Fitting a nanobody to a Bacillaceae glutaredoxin domain

The site on this glutaredoxin domain-containing protein from Bacillaceae poses a problem of mixed chemistry. Much of it is nonpolar, with leucine, valine, isoleucine and methionine spread over helices, loops and an N-terminal strand. Between these side chains lie backbone groups that need hydrogen-bonding partners once water is displaced, so a binder has to cover the greasy surface while satisfying the polar atoms within it.

Target sequence: MKMMIIEPPSFRHPPGCQLTAFGTNHKSIHGRFVKMNKVTVYTTTHCPYCMMLKKFLKEQDIPFTEVNLDKNPSMIAKLVNTTGQLGVPQTEVNGRWIIGYDPTRILEALK

Starting nanobody sequence: QVQLQESGGGSVQAGGSLTLSCAASGYTSSIKSTGWFRQAPGKENEGVAAIVTKLGVTTYADSVKGRFTISRDNAKDTVYLRMNSLKPEDTAIYYCASSSHEMWYPGQKLYWGQGTQVTVSS

Backbone model:
Amino acid sequence: MKMMIIEPPSFRHPPGCQLTAFGTNHKSIHGRFVKMNKVTVYTTTHCPYCMMLKKFLKEQDIPFTEVNLDKNPSMIAKLVNTTGQLGVPQTEVNGRWIIGYDPTRILEALK
Amino acid sequence: QVQLQESGGGSVQAGGSLTLSCAASGYTSSIKSTGWFRQAPGKENEGVAAIVTKLGVTTYADSVKGRFTISRDNAKDTVYLRMNSLKPEDTAIYYCASSSHEMWYPGQKLYWGQGTQVTVSS
Repeated sequence: MKMMIIEPPSFRHPPGCQLTAFGTNHKSIHGRFVKMNKVTVYTTTHCPYCMMLKKFLKEQDIPFTEVNLDKNPSMIAKLVNTTGQLGVPQTEVNGRWIIGYDPTRILEALK
Repeated sequence: QVQLQESGGGSVQAGGSLTLSCAASGYTSSIKSTGWFRQAPGKENEGVAAIVTKLGVTTYADSVKGRFTISRDNAKDTVYLRMNSLKPEDTAIYYCASSSHEMWYPGQKLYWGQGTQVTVSS
């Protein structure tokens, strides 16, 4: 048996994160309404899919807060007790949780 | 470096119980999380349960929640998987894996044991 890097499987989907918190918060900028969303991305420093997710959000002009769990280890227990998942990235969009790199679900949660 | 050794596998009837052990040696202070995985014939490797060493936070696959319990004995550098109410679908080779990180990401390096067979007959 070799010591190999293997893609870790997802353990679970978060329970209770099915509710659509579809909140359209609009704020006028440049004479147009801008949808206001609260997006938080939980990452670790050397996570390639975390880097891809942040790049996706920046390219989509989606503002977000990053919580790096290597720099904020006290948040780990809260995160895992909430979502039931050890995998990163994890994204909270207006109270709805998306596990892993999933641009489609993130965009749906922003609607 | 870290070496892991599983033990406790075997054959049981459906409804039975087994406890698997994952004993770590080497640089065990570097271990920040440990998980159990399983692979049944013809199936992908799947996560079963994991524990974050210092925080004691645990997580379980839906298929085993309520039946399996992961725990750790810090004094012995050993992680256990207590498996109750076993079903034929739990038949697999069970592997433990450890990480130097609390959180997991695709492509990260893990240290793996050699596996232990669990067979559940109806």

Residues are numbered sequentially along each chain, without an antibody numbering scheme. All structures and binding changes described here come from computational prediction, and none was measured at the bench.

In the starting model, the binder's CDR3 runs through the middle of the site. Its M103 sits among target T44, L69, I76, V80, L86 and V88, while its W104 makes backbone-to-backbone hydrogen bonds with target L86 and V88. CDR2 covers the target's helix around I76 and V80 and the loop that follows. The far end of CDR3 and the neighboring framework lie along the target's N-terminal strand.

The first variant carries L110M, late in CDR3, and is expected to be a stronger binder. The leucine only grazes target M3, M4 and I6, and the methionine just brushes M3. Elsewhere, target L86 gains a contact with binder A50 and loses one with binder T59. A flexible, unbranched side chain may let the loop settle differently, but these contacts offer no clear explanation. L110M is carried forward.

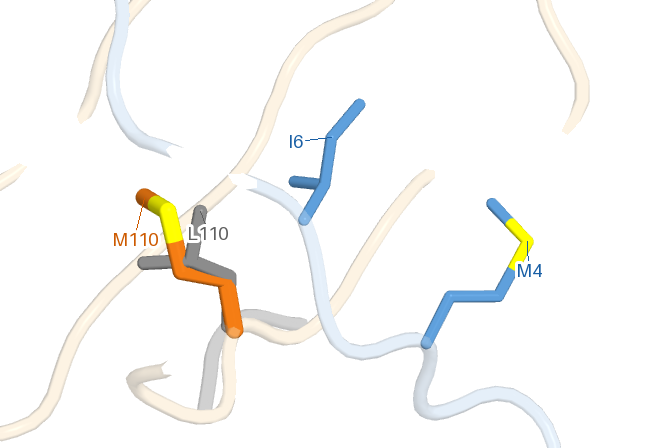
L110M near target M4 and I6, with the old side chain gray, the new one orange and target residues blue, as in all the close-ups. In every panel, a dashed line is a polar contact in that particular model; only those that persist from model to model count as bonds in the text.

Y105A, in the middle of CDR3, leaves predicted affinity about the same. The tyrosine lies against target H46, C47 and P48, whereas alanine reaches only C47. Removing a whole aromatic ring at so little cost suggests that its contacts with H46 and P48 add little in this design. The tyrosine stays.

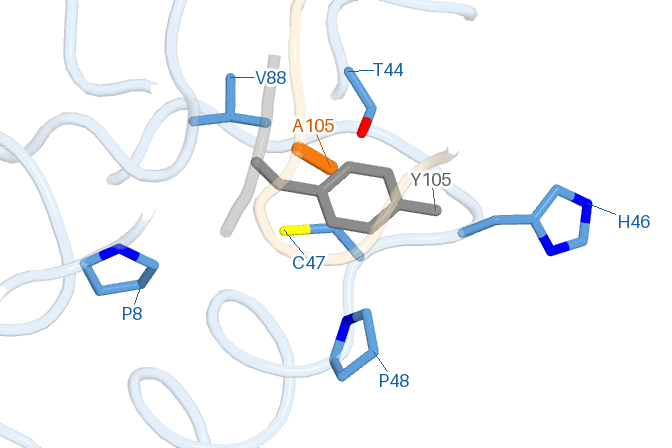
Y105A with target P8, T44, H46, C47, P48 and V88.

With Y111D at the end of CDR3, the predicted effect is neutral. Although this tyrosine touches target M3 in the starting model, it has no persistent partner in the best design so far, and the aspartate finds none either. A side chain left mostly to solvent can plausibly take a charge without disturbing the interface. The mutation is not kept.

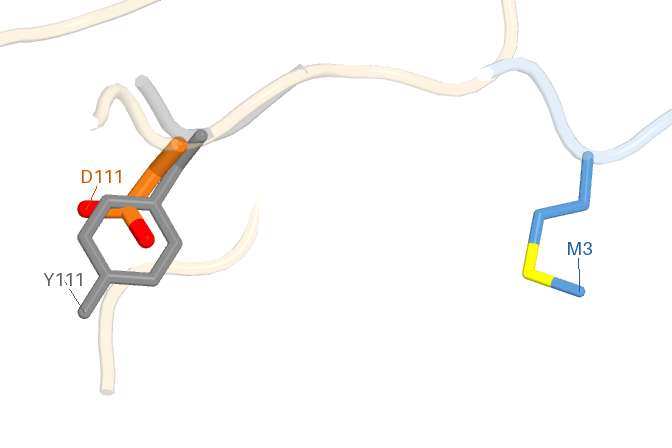
Y111D beside target M3.

W104F, in CDR3, brings a predicted loss. Phenylalanine preserves the backbone hydrogen bonds to target L86 and V88 and still rests on L86, but it gives up the tryptophan's contact with target F11. Nearby, binder M103 loses target V80, and binder T59 replaces A50 against L86. The smaller ring may loosen the local packing, which would mean that backbone pairing alone does not settle the value of this position. The tryptophan is retained.

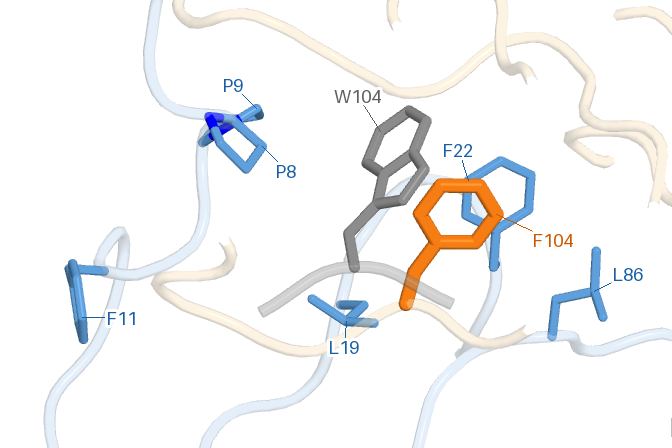
W104F among target P8, P9, F11, L19, F22 and L86.

The charge reversal K109E, in CDR3, ranks about level with the best design so far. Lysine leans on target M3, glutamate reaches both M3 and I5, and binder T59 picks up target L86. Those partners are nonpolar and probably meet the aliphatic stem of either side chain, which would explain why the sign of the charge matters so little. Lysine remains.

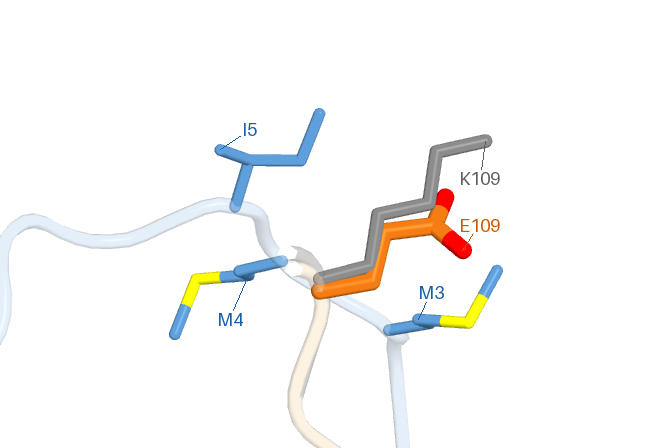
K109E alongside target M3, M4 and I5.

In CDR2, L55I makes no appreciable difference to predicted affinity. Leucine contacts target I76, and isoleucine contacts both I76 and A77, while binder A50 slips away from target L86. This face of the target helix seems content with either isomer, as one might expect of a hydrophobic contact with loose shape requirements. The design keeps its leucine.

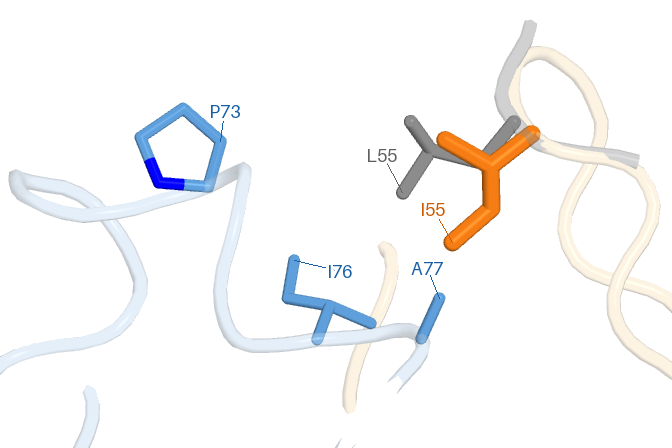
L55I next to target P73, I76 and A77.

Back in CDR3, the P106A variant ranks higher. Proline and alanine both sit against target Y49, so the contacts themselves do not account for the predicted gain. Alanine removes the ring's restraint on the backbone and frees an amide NH, and one possibility is that the loop then fits the site with less strain. P106A joins L110M in the best design so far.

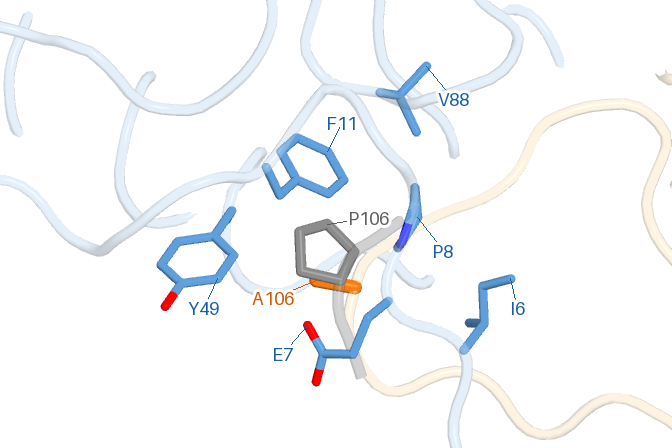
P106A with target I6, E7, P8, F11, Y49 and V88.

The A50Q variant, mutated in CDR2, is expected to be a weaker binder. Glutamine touches target L86 just as alanine does, but its surroundings rearrange. Binder T59 loses its contact with target V80 and its hydrogen bond to the G84 backbone, meeting Q85 instead, and binder Y105 gains a hydrogen bond to the backbone of target H46. A longer, polar side chain beside L86 may crowd a spot that alanine fits comfortably, so alanine stays.

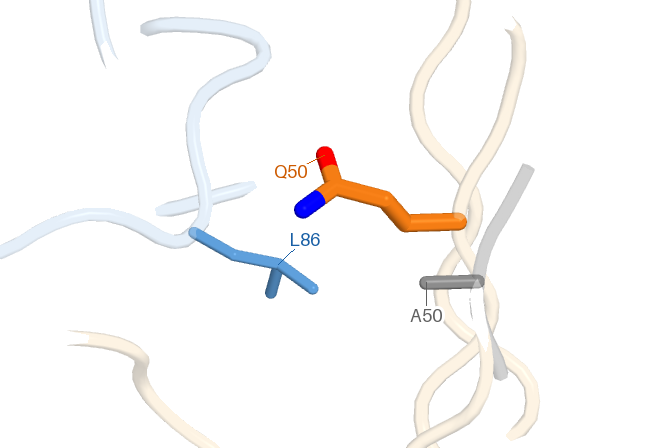
A50Q against target L86.

Combining T59M in CDR2 with Y111R in CDR3 gives a large predicted loss. Threonine touches target V80 and G84 and hydrogen-bonds to the G84 backbone; methionine, lacking the hydroxyl, lies along G84, Q85 and L86. Arginine reaches target I5, where the tyrosine had no lasting contact. The whole nanobody also moves on the target. Binder N45 meets target P9, binder K109 meets I5 and binder W112 hydrogen-bonds to the I6 backbone, while binder A50 leaves L86. The tolerance for Y111D makes position 59 the likelier culprit, but this variant cannot separate the two mutations. Neither is kept.

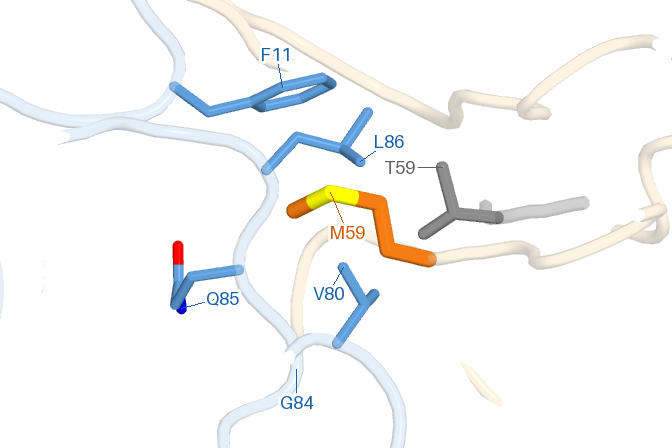
T59M with target F11, V80, G84, Q85 and L86.

For V52L in CDR2 together with W104R in CDR3, the predicted effect is positive. Valine only skims target L86, whereas the longer leucine settles against it. Arginine keeps the tryptophan's backbone hydrogen bonds to target L86 and V88 and its contact with L86, presumably through the aliphatic part of its side chain. Meanwhile binder A50 loses L86, and binder T59 loses both target V80 and its hydrogen bond to G84, so that bond appears dispensable here.

Better coverage of target L86 is a reasonable interpretation, though neither mutation is tested alone and the credit belongs to the pair. Set beside W104F, the result suggests that position 104 need not be aromatic, at least with leucine at 52. Both mutations enter the best design so far.

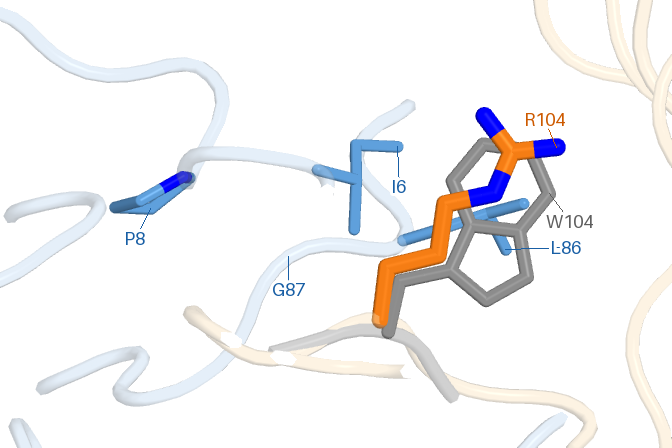
W104R with target I6, P8, L86 and G87.

T59L, in CDR2, ranks far lower. Threonine now touches target G84 and L86, and leucine keeps these while adding V80 and Q85, so broader contact is no guarantee of a better fit. A lost hydrogen bond to G84 cannot be the reason, because it is already absent. As with the earlier methionine, a larger and wholly nonpolar side chain may sit badly against the backbone of this target loop. Threonine is retained.

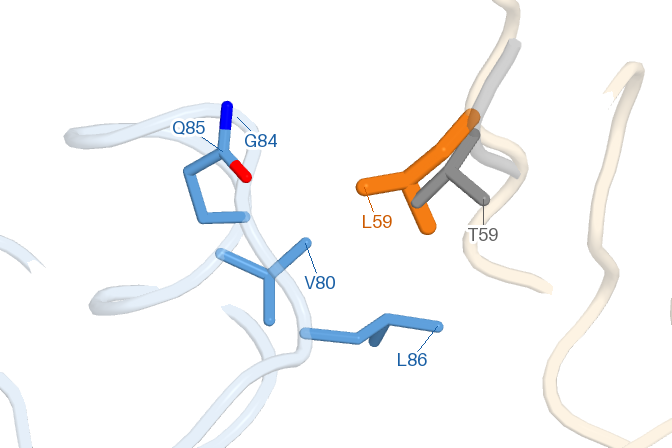
T59L against target V80, G84, Q85 and L86.

Predicted affinity is much lower with G107Y in CDR3. The glycine makes only glancing contact with target I5 and I6, and with tyrosine the nanobody can no longer be placed reliably, leaving no new contacts to interpret. Glycine takes up minimal room and allows backbone angles that other residues disfavor, and either property could matter here. The mutation is dropped.

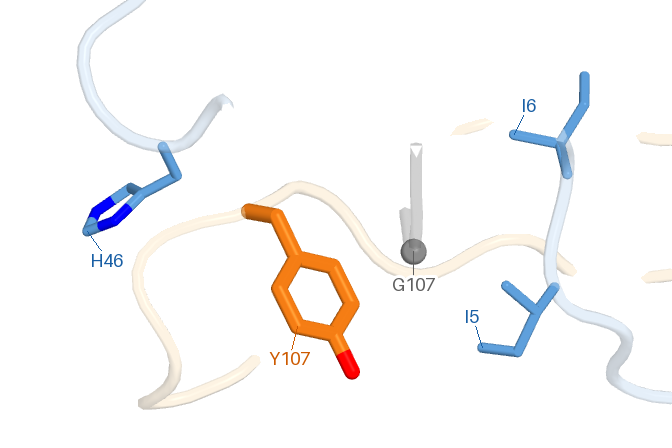
G107Y laid onto the earlier design's pose, with target I5, I6 and H46.

G107L, at the same position, also gives a large predicted loss. Leucine might seem a natural partner for target I5 and I6, which the glycine hardly reaches, yet the modelled binding arrangement is again uncertain. With aromatic and aliphatic replacements faring alike, the inference is that the loop needs glycine's small size or its conformational freedom. Glycine stays.

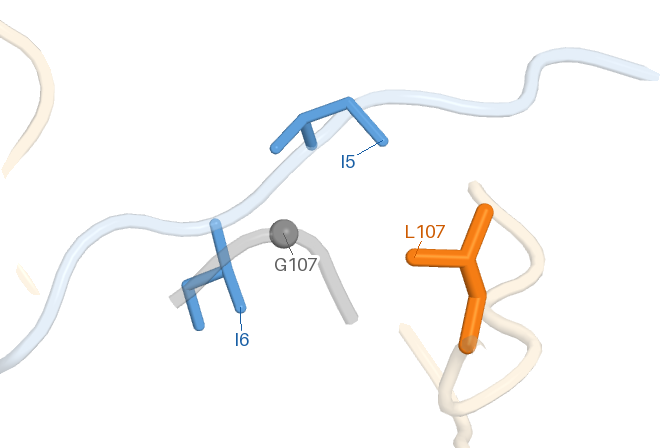
G107L laid onto the earlier design's pose, with target I5 and I6.

The CDR3 pair M103Y and Q108W is expected to make a much weaker binder. Methionine nestles among target T44, L69, V80, L86 and V88, while glutamine lightly brushes M4, I5 and I6. The variant has no dependable docking geometry. A rigid tyrosine may not fit where the pliable methionine does, but the bulky tryptophan could equally be responsible. Neither is carried forward.

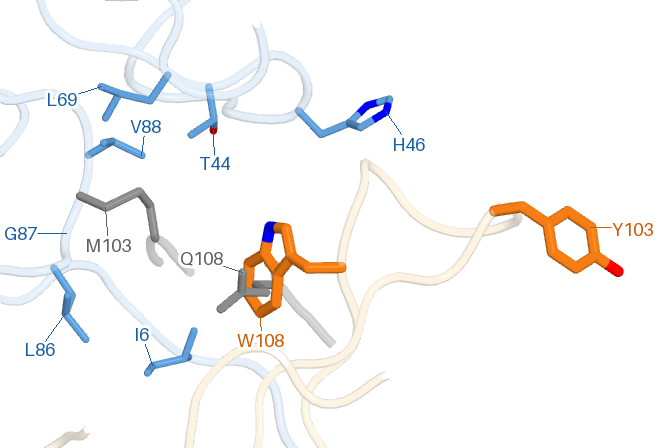
M103Y and Q108W laid onto the earlier design's pose, with target I6, T44, H46, L69, L86, G87 and V88.

M103K with R104Y, adjacent in CDR3, ranks far below the best design so far. These mutations replace both the methionine in the target's hydrophobic cluster and the arginine whose backbone pairs with target L86 and V88, and no trustworthy complex emerges. Burying a lysine charge among nonpolar residues would be costly. However, W104F also ranked lower, so the tyrosine may share the blame. Both mutations are discarded.

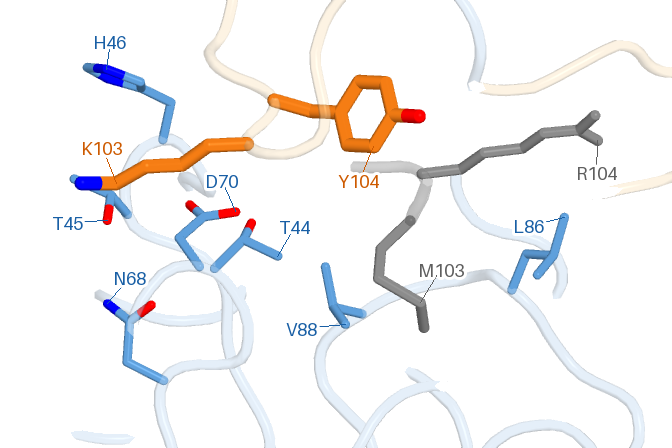
M103K and R104Y laid onto the earlier design's pose, with target T44, T45, H46, N68, D70, L86 and V88.

For Y105Q in CDR3, the predicted effect is strongly negative. The tyrosine rests on target H46 and C47, and with glutamine the nanobody's position becomes uncertain. Since alanine was tolerated earlier, loss of the ring is not a sufficient explanation. A polar amide may be particularly unsuitable here, or the mutations adopted since then may have made the tyrosine more important. It stays in place.

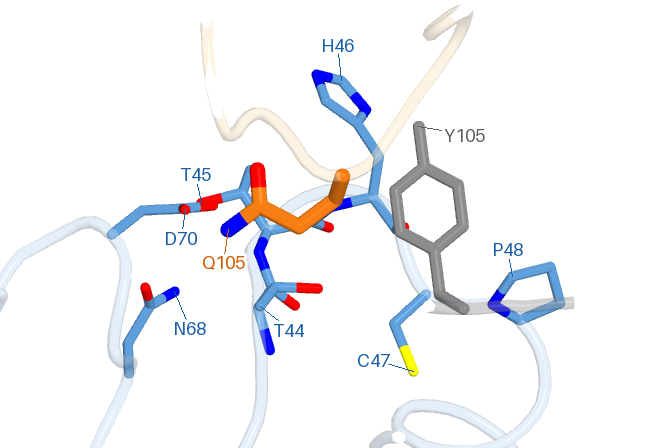
Y105Q laid onto the earlier design's pose, with target T44, T45, H46, C47, P48, N68 and D70.

Q108M, in CDR3, lowers predicted affinity sharply. Glutamine has only marginal contact with target M4, I5 and I6, yet the similarly sized methionine leaves the complex without a reliable orientation. The contacts do not explain this, although the amide might help shape the loop or keep it solvated. Because a mutation at 108 can do this alone, the earlier loss with M103Y and Q108W cannot be pinned on position 103. Glutamine is kept.

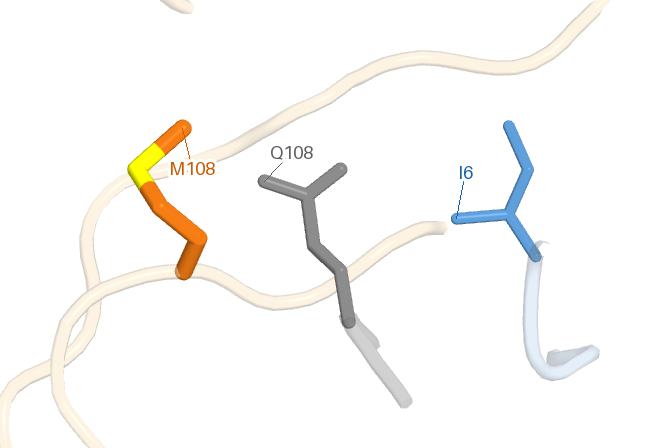
Q108M laid onto the earlier design's pose, with target I6.

The best design overall carries V52L, W104R, P106A and L110M. It ranks far higher than the starting nanobody, and its interface is predicted with confidence.

Final nanobody sequence: QVQLQESGGGSVQAGGSLTLSCAASGYTSSIKSTGWFRQAPGKENEGVAAILTKLGVTTYADSVKGRFTISRDNAKDTVYLRMNSLKPEDTAIYYCASSSHEMRYAGQKMYWGQGTQVTVSS

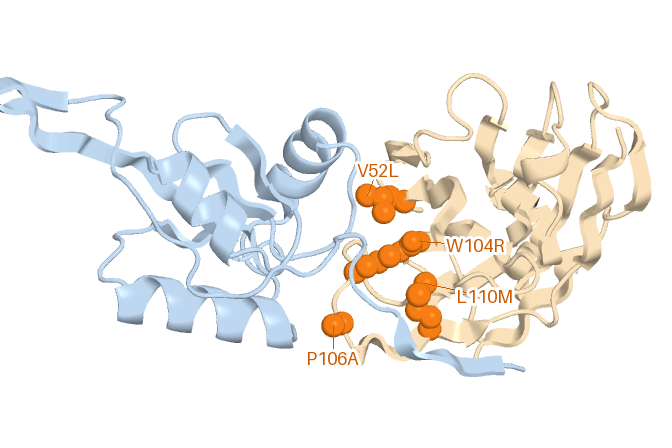
The whole final complex, with the target pale blue, the binder pale orange and the side chains that differ from the start shown as orange spheres.

For this target, the predictions favor a binder built around L86 and the nonpolar residues beside it. Binder M103 supplies a flexible hydrophobic side chain to that cluster, although its replacements were tested only in pairs. Position 104 pairs its backbone with target L86 and V88, and the preferred combination is arginine there with leucine at 52, both touching L86. Binder L55 and V57 cover the target helix at I76, A77 and V80, with isoleucine equally acceptable at 55. Binder Y105 rests on target H46 and C47, and alanine is preferred to proline at 106, against target Y49. Along the target's N-terminal strand, binder K109, Y111 and W112 complete the interface, with methionine favored at neighboring 110 and acidic residues tolerated at 109 or 111 in the design where they were tried.

The predictions also favor keeping the binder's small A50 and T59 beside the target's G84 to L86 loop, and preserving its G107 and Q108 despite their slight contact. They argue against glutamine at 50 or 105, phenylalanine at 104, and larger hydrophobic side chains at 59 or 107, as well as methionine at 108, however inviting the nearby nonpolar surface looks.